Target: phenylalanine--tRNA ligase beta subunit, tRNA-binding domain, from Sodalis glossinidius.

Target sequence: AGRFTGVVVGRVVECRQHSNADKLRVTKVDVGGERLLDIVCGAPNCRAGLRVAVAMLGAVLPGDFKIKVAKLRGEPSEGMLCSFSELGITGDHDGIIELPAEAPIGQDIR

Starting nanobody (VHH), numbered sequentially along the chain: QVQLVETGGGLVQPGGSLRLSCTASGFTGPINLPTWYRQAPGKQRELVAVISSLNLMINYTDSVRGRFTISRDNTKNMVYLQMNSLKPEDTAVYYCNVNNTNSWGQGTQVTVSS

Predicted complex (target, then binder):
């Protein structure tokens, strides 16, 4: 598997279509902190209620890819909802990882 | 000193089964993201199967999905690969690795031949 840090279990609390981008969804994600994170996601399977692998701000993903605050078509994004390929795990296709419904929020996925 | 030791390889006929074991020792804490890899002669090492903490995330390369099963025993710091319905193309040296180290074990040879 790829080498990475800063990836934890989260839950998508809200998910709406981006007003200016049909393929993007604007989400609010619970990672066990004081507030929900604003994260923009382009995966077709992103939806409210889903347990997801969240790369937090300051996470380092394979290829020395550091997660920073961004704006995507005008919406703030302070993390990333990861696919298997983004974690260096082969044998997967499009879409973000779907974790078990009981996955403990905030848990380091490693 | 951290060590990874793979065992359980051998010679088996097509359609047979093998169970590989990986002993992880010398680590100061939980092993992270145990992964089985394999390397056939003249090819690059490829990921075969991965398992995360609490089995939250398990995945396989497409060529082994449905035939191989990765598992772990945290009380013994062991990682396993159950390989069923083996094919000649599964012939390779199999390695385990964890994200806690950049070191590799010696691997264990699996040979599937008539």
């Amino acid at each position: 598997a790829g080498r990475f840090t800063g990836v934890v279990v989260g839950r998508v609390v809200e998910c709406r279509q981006h007003s200016n981008a049909d393929k993007l969804r604007v989400t609010k994600v619970d990672v066990g902190g004081e507030r929900l994170l604003d994260i923009v996601c382009g995966a077709p399977n992103c939806r409210a209620g889903l347990r997801v692998a969240v790369a937090m701000l300051g996470a380092v993903l394979p290829g020395d890819f550091k997660i920073k605050v961004a704006k995507l078509r005008g919406e703030p994004s302070e993390g990333m909802l990861c696919s298997f390929s983004e974690l260096g795990i082969t044998g997967d296709h499009d879409g973000i990882i779907e974790l078990p419904a009981e996955a403990p929020i905030g848990q380091d996925i490693r | 000193q951290v060590q990874l030791v793979e065992t359980g390889g051998g010679l088996v006929q097509p359609g047979g089964s093998l169970r590989l074991s990986c002993t992880a020792s010398g680590f100061t804490g939980p092993i992270n993201l145990p992964t089985w890899y394999r390397q056939a002669p003249g090819k690059q090492r490829e990921l075969v199967a991965v398992i995360s903490s609490l089995n939250l995330m398990i995945n396989y390369t497409d060529s082994v999905r449905g035939r191989f099963t990765i598992s772990r025993d945290n009380t013994k710091n062991m990682v396993y690969l159950q390989m069923n319905s083996l094919k000649p193309e599964d012939t390779a040296v199999y390695y385990c690795n964890v994200n806690n180290t950049n070191s590799w074990g010696q691997g264990t040879q699996v040979t599937v031949s008539s």

All structures and changes in binding described here are computer predictions, not laboratory measurements.

## Mutant 1: position 57

Mutating M to F at position 57, in the binder's CDR2, makes predicted binding far weaker. The original M57 lies against a hydrophobic patch formed by the target's F84, L87, I89, I97 and I109. With F there, the binder has no reliable placement. A rigid ring may fit less easily than flexible methionine while the rest of this loop is unchanged. The starting design remains the baseline.

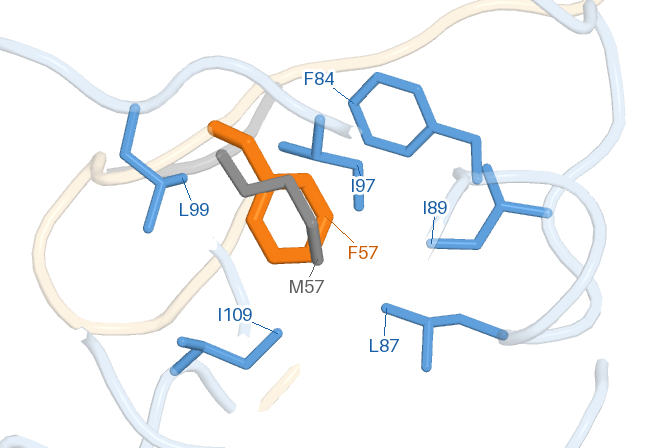
M to F at binder position 57 near target F84, I89 and I109, with the old side chain in gray, the new one in orange and target residues in blue. Dashes in these pictures mark polar contacts in a single prediction; the text counts only contacts that most of the models share.

## Mutant 2: position 57

With M to L at position 57, the mutant ranks lower than the baseline. Leucine still meets the target's F84 and I89 but no longer reaches L87, I97 or I109. Elsewhere, binder S52 gains contact with target R110, while binder L54 leaves target P104 and the binder's N59 and N99 lose backbone partners at target T90 and G2. The shorter, branched side chain seems to cover too little of the patch.

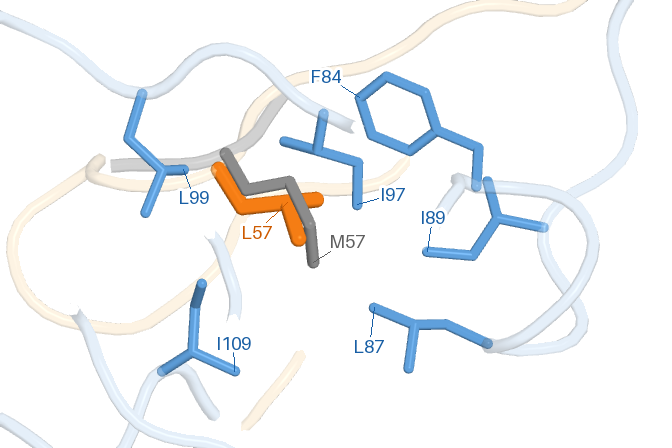
M to L at binder position 57, with target F84, L87, I89, I97, L99 and I109.

## Mutant 3: position 59

Changing N to Q at position 59 in CDR2 gives much lower predicted affinity. Binder N59 rests on the target's F84 and I89 and hydrogen bonds to the backbone of T90. Glutamine carries the same amide one carbon farther out, which may spoil that geometry in this version of the loop. No dependable complex emerges to check the idea against.

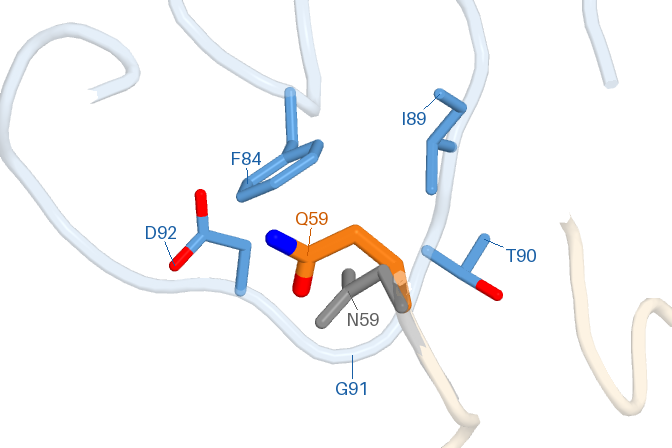
N to Q at binder position 59, overlaid on the baseline pose near target F84, I89 and T90.

## Mutant 4: position 56

The modelled interaction gets far weaker with L to G at position 56. In the baseline, this CDR2 leucine sits against target A103. Glycine removes the side chain and loosens the backbone, and either effect could explain why the mutant finds no settled position on the target.

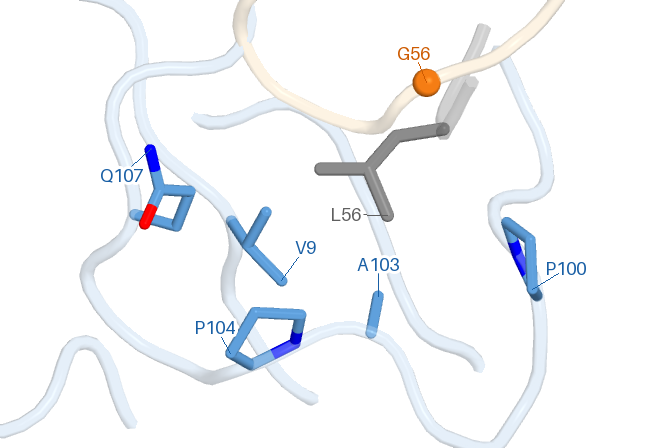
L to G at binder position 56, placed on the baseline pose beside target P100, A103 and P104.

## Mutant 5: positions 33, 99 and 100

This mutant combines L to G at position 33, N to D at position 99 and N to E at position 100, and it ranks far lower. Binder L33, in CDR1, contacts the target's A1, F4 and R110. In CDR3, binder N99 hydrogen bonds with target G2 and R3, while binder N100 only grazes R3.

Acidic residues might seem well suited to these arginines, but the mutant also gives up a hydrophobic side chain, and its placement is unreliable. The mutations' separate effects are unknown.

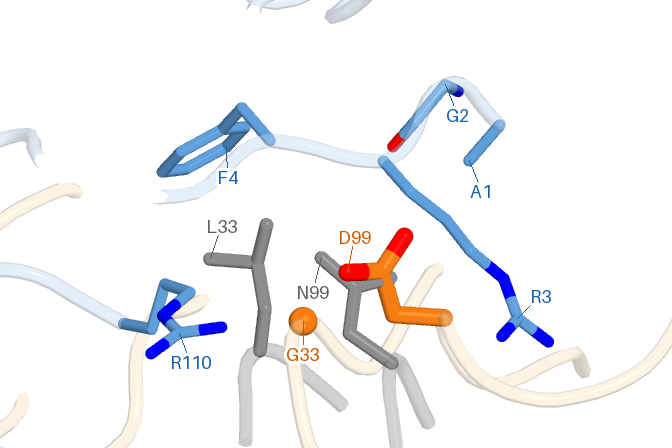
N to D at binder position 99 and L to G at position 33, with target A1, G2, R3, F4 and R110.

## Mutant 6: position 54

With L to I at position 54, the binder is predicted to bind much more weakly. The CDR2 leucine leans on target P104, and the isoleucine version yields no trustworthy arrangement. Isoleucine is similarly hydrophobic but branches closer to the backbone, so shape is the likelier cause.

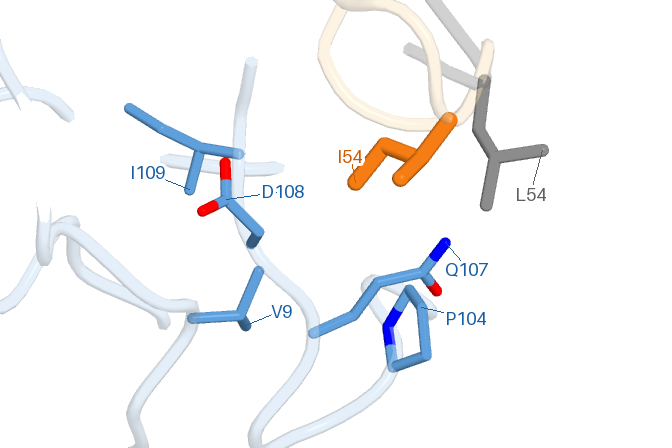
L to I at binder position 54, near target P104, Q107, D108 and I109.

## Mutant 7: position 101

Mutating T to D at position 101 in CDR3 leaves predicted binding about the same. Both residues hydrogen bond to target R3 through their own backbone, which probably explains the tolerance. The added negative charge brings no evident benefit, and the baseline keeps T101.

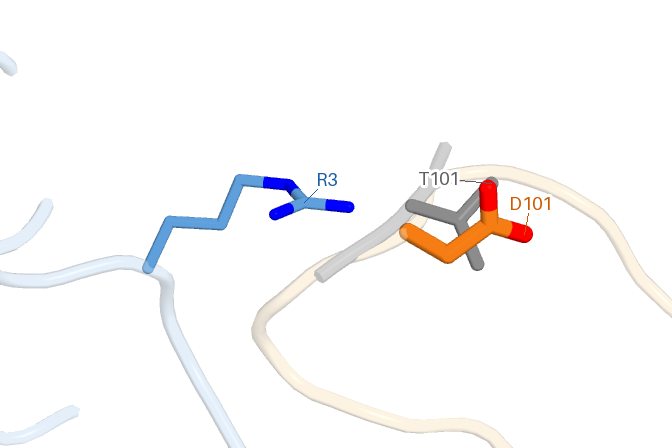
T to D at binder position 101, beside target R3.

## Mutant 8: positions 52, 54 and 97

Predicted affinity falls sharply with S to D at position 52, L to F at position 54 and N to G at position 97. In the baseline's CDR2, S52 hydrogen bonds to the backbone of target I109 and L54 touches target P104. Binder N97, in CDR3, only brushes target R3.

The mutant cannot be placed with confidence. A charge near the hydrophobic patch, a bulkier ring or a looser CDR3 could each contribute.

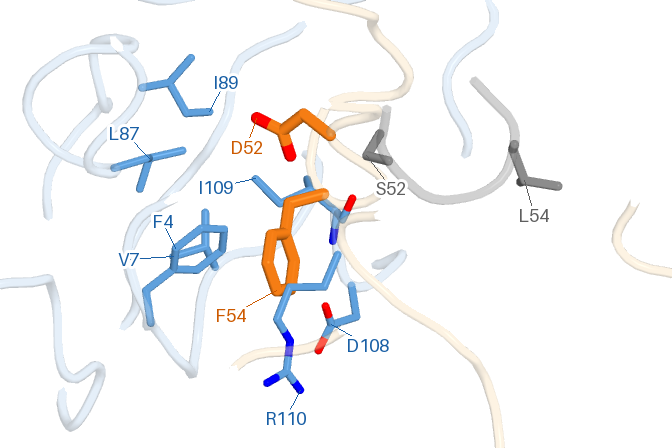
L to F at binder position 54 and S to D at position 52, overlaid on the baseline pose near target F4, D108, I109 and R110.

## Mutant 9: positions 33, 52 and 101

Together, L to K at position 33, S to G at position 52 and T to I at position 101 make the modelled interaction much weaker. Lysine puts a positive charge where binder L33 meets target A1, F4 and R110. Glycine removes the hydroxyl that binder S52 offers to the backbone of target I109. Position 101 reaches target R3 through its backbone, so it seems the least likely cause, but no stable placement or single mutant confirms this.

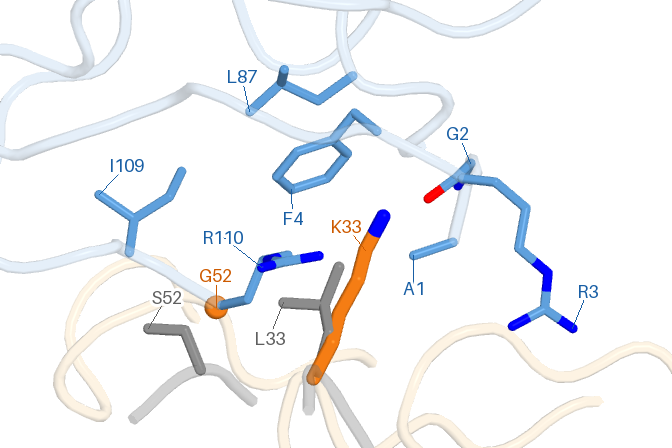
L to K at binder position 33 and S to G at position 52, set on the baseline pose near target F4, I109 and R110.

## Mutant 10: positions 32, 56 and 102

The combination of N to S at position 32, L to G at position 56 and N to D at position 102 ranks far below the baseline. Binder N32, in CDR1, lies against target R110, binder L56 against target A103, and binder N102, in CDR3, at the fringe of target R3. No convincing complex forms. Glycine at 56 has the same effect alone in mutant 4, so this result says little about the other mutations.

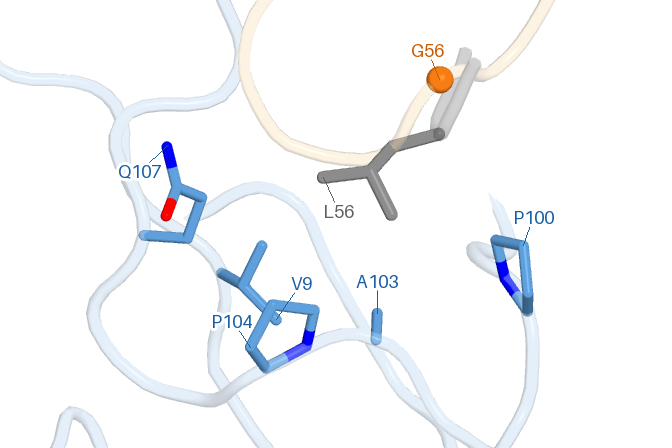
L to G at binder position 56, superposed on the baseline pose near target V9, A103 and P104.

## Mutant 11: position 59

Predicted binding is weaker with N to M at position 59. Methionine keeps the contact with target F84 and reaches H93, but loses I89 and the hydrogen bond to the T90 backbone. Nearby, binder L56 picks up target Q107 while binder L54 leaves target P104. The new contacts apparently do not make up for the lost packing and polar group.

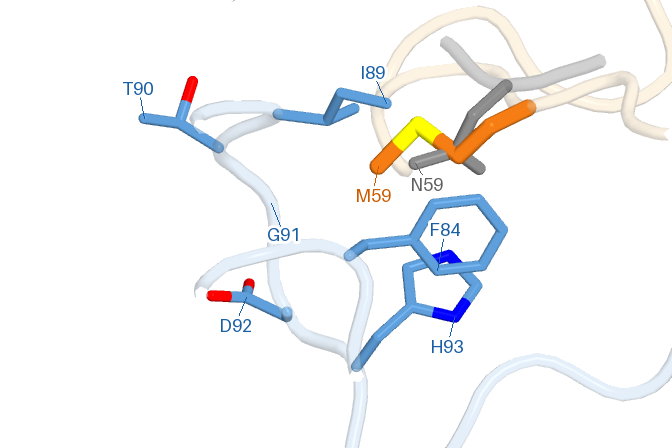
N to M at binder position 59, with target F84, I89, T90 and H93.

## Mutant 12: position 56

Changing L to I at position 56 lowers predicted affinity. Isoleucine retains target A103 and adds I109. However, binder S52 loses its hydrogen bond to the target I109 backbone, and binder N99 loses its bonds to target G2 and R3. The different branching may shift the binder enough to disturb distant contacts.

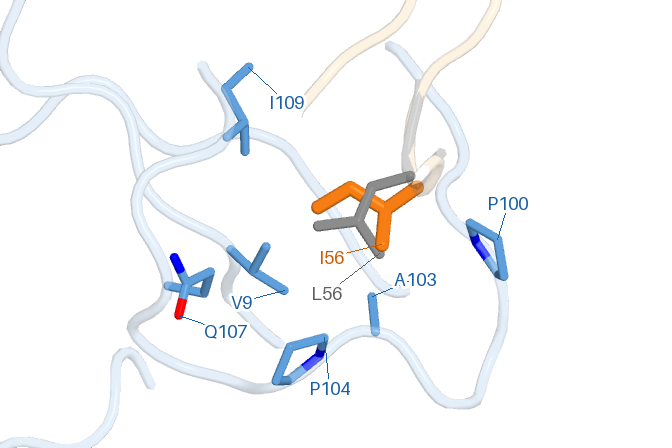
L to I at binder position 56, near target A103, P104 and I109.

## Mutant 13: position 53

With S to H at position 53 in CDR2, the modelled interaction is essentially unchanged. The serine's hydrogen bond to the backbone of target D108 disappears, while the main-chain hydrogen bond between binder position 53 and target R110 persists. This suggests that the backbone matters more here than the hydroxyl. The baseline keeps S53.

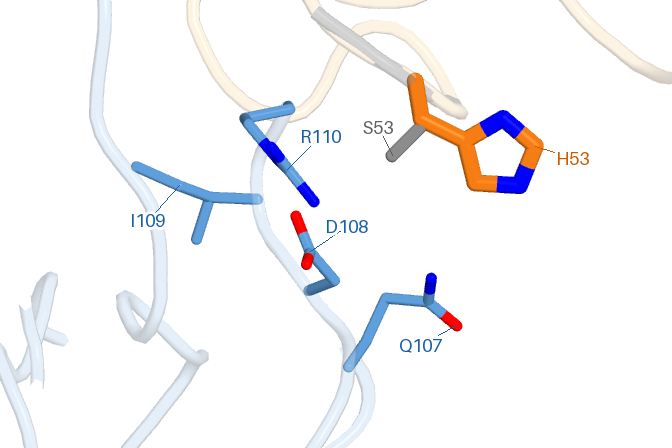
S to H at binder position 53, with target Q107, D108, I109 and R110.

## Mutant 14: positions 32, 50 and 53

A mutant carrying N to E at position 32, V to Y at position 50 and S to T at position 53 is predicted to bind far more weakly. In the baseline, binder N32 contacts target R110, binder V50 in CDR2 contacts target I89, and binder S53 bonds to the target backbone at D108 and R110.

Glutamate could in principle pair with the arginine, whereas tyrosine needs much more room than valine. Crowding at I89 is plausible, but the placement is too uncertain to single out any mutation.

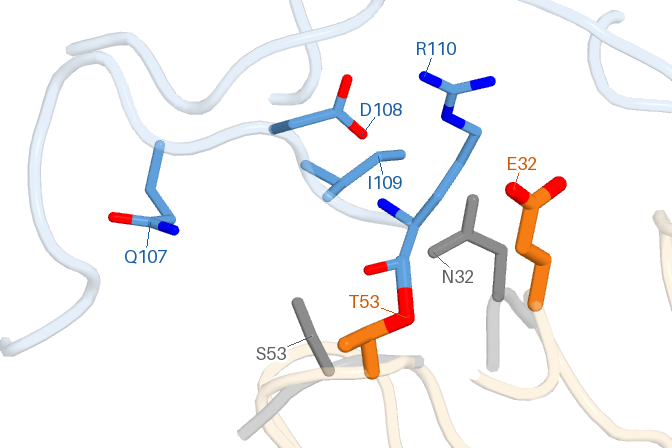
S to T at binder position 53 and N to E at position 32, near target D108 and R110.

## Mutant 15: positions 54, 57 and 59

With L to Q at position 54, M to F at position 57 and N to Q at position 59, predicted binding is stronger, and this mutant becomes the baseline. Binder Q54 lies against target Q107 instead of P104. Binder F57 covers target F84, I89 and I109, giving up L87 and I97. Binder Q59 stays on target F84 and I89 without the bond to T90. The hydrogen bonds from binder S52 to target I109 and from binder N99 to target G2 are also lost.

These contacts do not explain the gain. F57 and Q59 each rank far lower alone, so their effects depend on the surrounding sequence. The CDR2 mutations may accommodate one another, but Q54 is not tested separately and the credit belongs to the set.

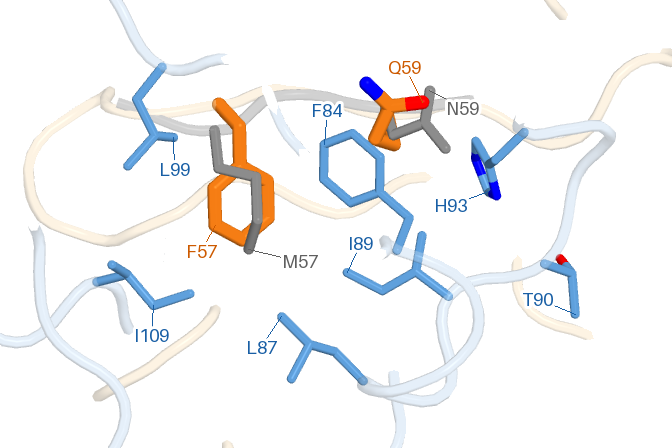
M to F at binder position 57 and N to Q at position 59, with target F84, I89, H93 and I109.

## Mutant 16: position 32

Adding N to L at position 32 raises predicted affinity, making this mutant the new baseline. Like asparagine, leucine lies against target R110, and its nonpolar surface may better suit the arginine's hydrocarbon stem. CDR3 also engages more closely: binder N99 gains hydrogen bonds to the target backbone at G2 and F4, and binder N102 settles against target R3. Framework residue L47 of the binder loses contact with target A1.

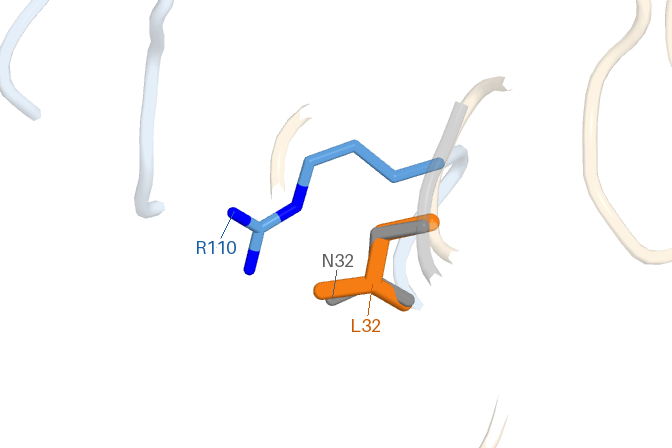
N to L at binder position 32, beside target R110.

## Mutant 17: positions 54, 56 and 59

The modelled interaction gets much weaker with Q to E at position 54, L to Y at position 56 and Q to W at position 59. In the baseline, binder Q54 just reaches target Q107, L56 contacts target A103 and I109, and Q59 rests on target F84 and I89 while hydrogen bonding to H93.

The mutant docks differently. Binder E54 and Y56 both touch target R110 and pair with its backbone, Y56 also engages target Q107 and D108, and W59 moves to target E102. The larger rings may not fit the earlier arrangement, though the mutations are not separated. None is kept.

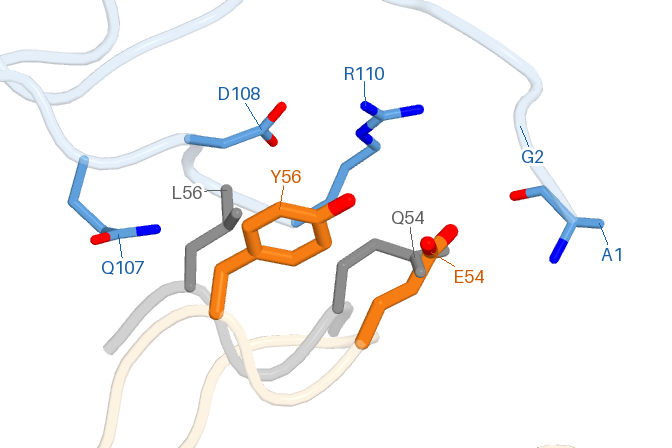
L to Y at binder position 56 and Q to E at position 54, with the baseline binder laid onto the new pose near target Q107, D108 and R110.

## Resulting design

The best design is mutant 16, which carries N to L at position 32, L to Q at position 54, M to F at position 57 and N to Q at position 59. It ranks far higher than the starting nanobody, and its predicted interface has moderate confidence.

Final sequence: QVQLVETGGGLVQPGGSLRLSCTASGFTGPILLPTWYRQAPGKQRELVAVISSQNLFIQYTDSVRGRFTISRDNTKNMVYLQMNSLKPEDTAVYYCNVNNTNSWGQGTQVTVSS

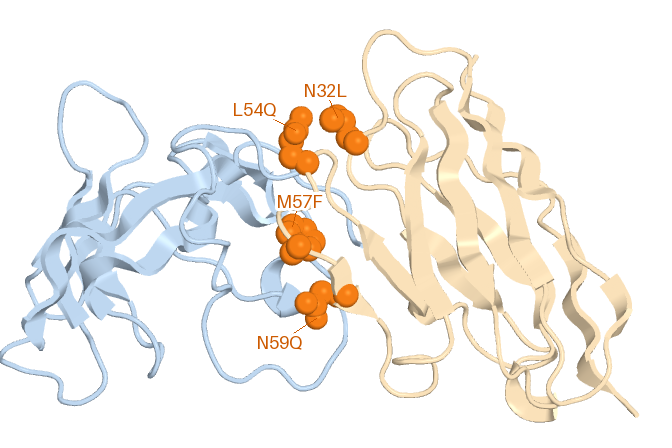
The final complex, with the target in pale blue, the binder in pale orange and side chains that differ from the start as orange spheres.

## What this target wants

The predictions favor hydrophobic cover for the target's F84, I89 and I109, supplied by binder V50, L56 and F57. Binder Q59 borders that patch with an amide that bonds to target H93. F57 and Q59 are favored together with Q54, so these residues are best carried as a set.

Around target R110 and the N-terminal loop, the predictions favor leucines at binder positions 32 and 33, supported by hydrogen bonds. Binder Y37 bonds to the backbone of target A1, N99 to target G2, R3, F4 and R110, and N102 to target R3. Binder positions 53 and 101 work mainly through their backbones and tolerate H and D respectively. Binder D62 sits near the like charge of target D92, an untested possible liability.

The predictions argue against glycine at binder position 56, isoleucine at 54 or 56, leucine at 57, methionine at 59, and either F57 or Q59 alone in the starting loop. Adding acidic residues near the target's arginines shows no predicted benefit in these mutants, although most such mutations come mixed with others.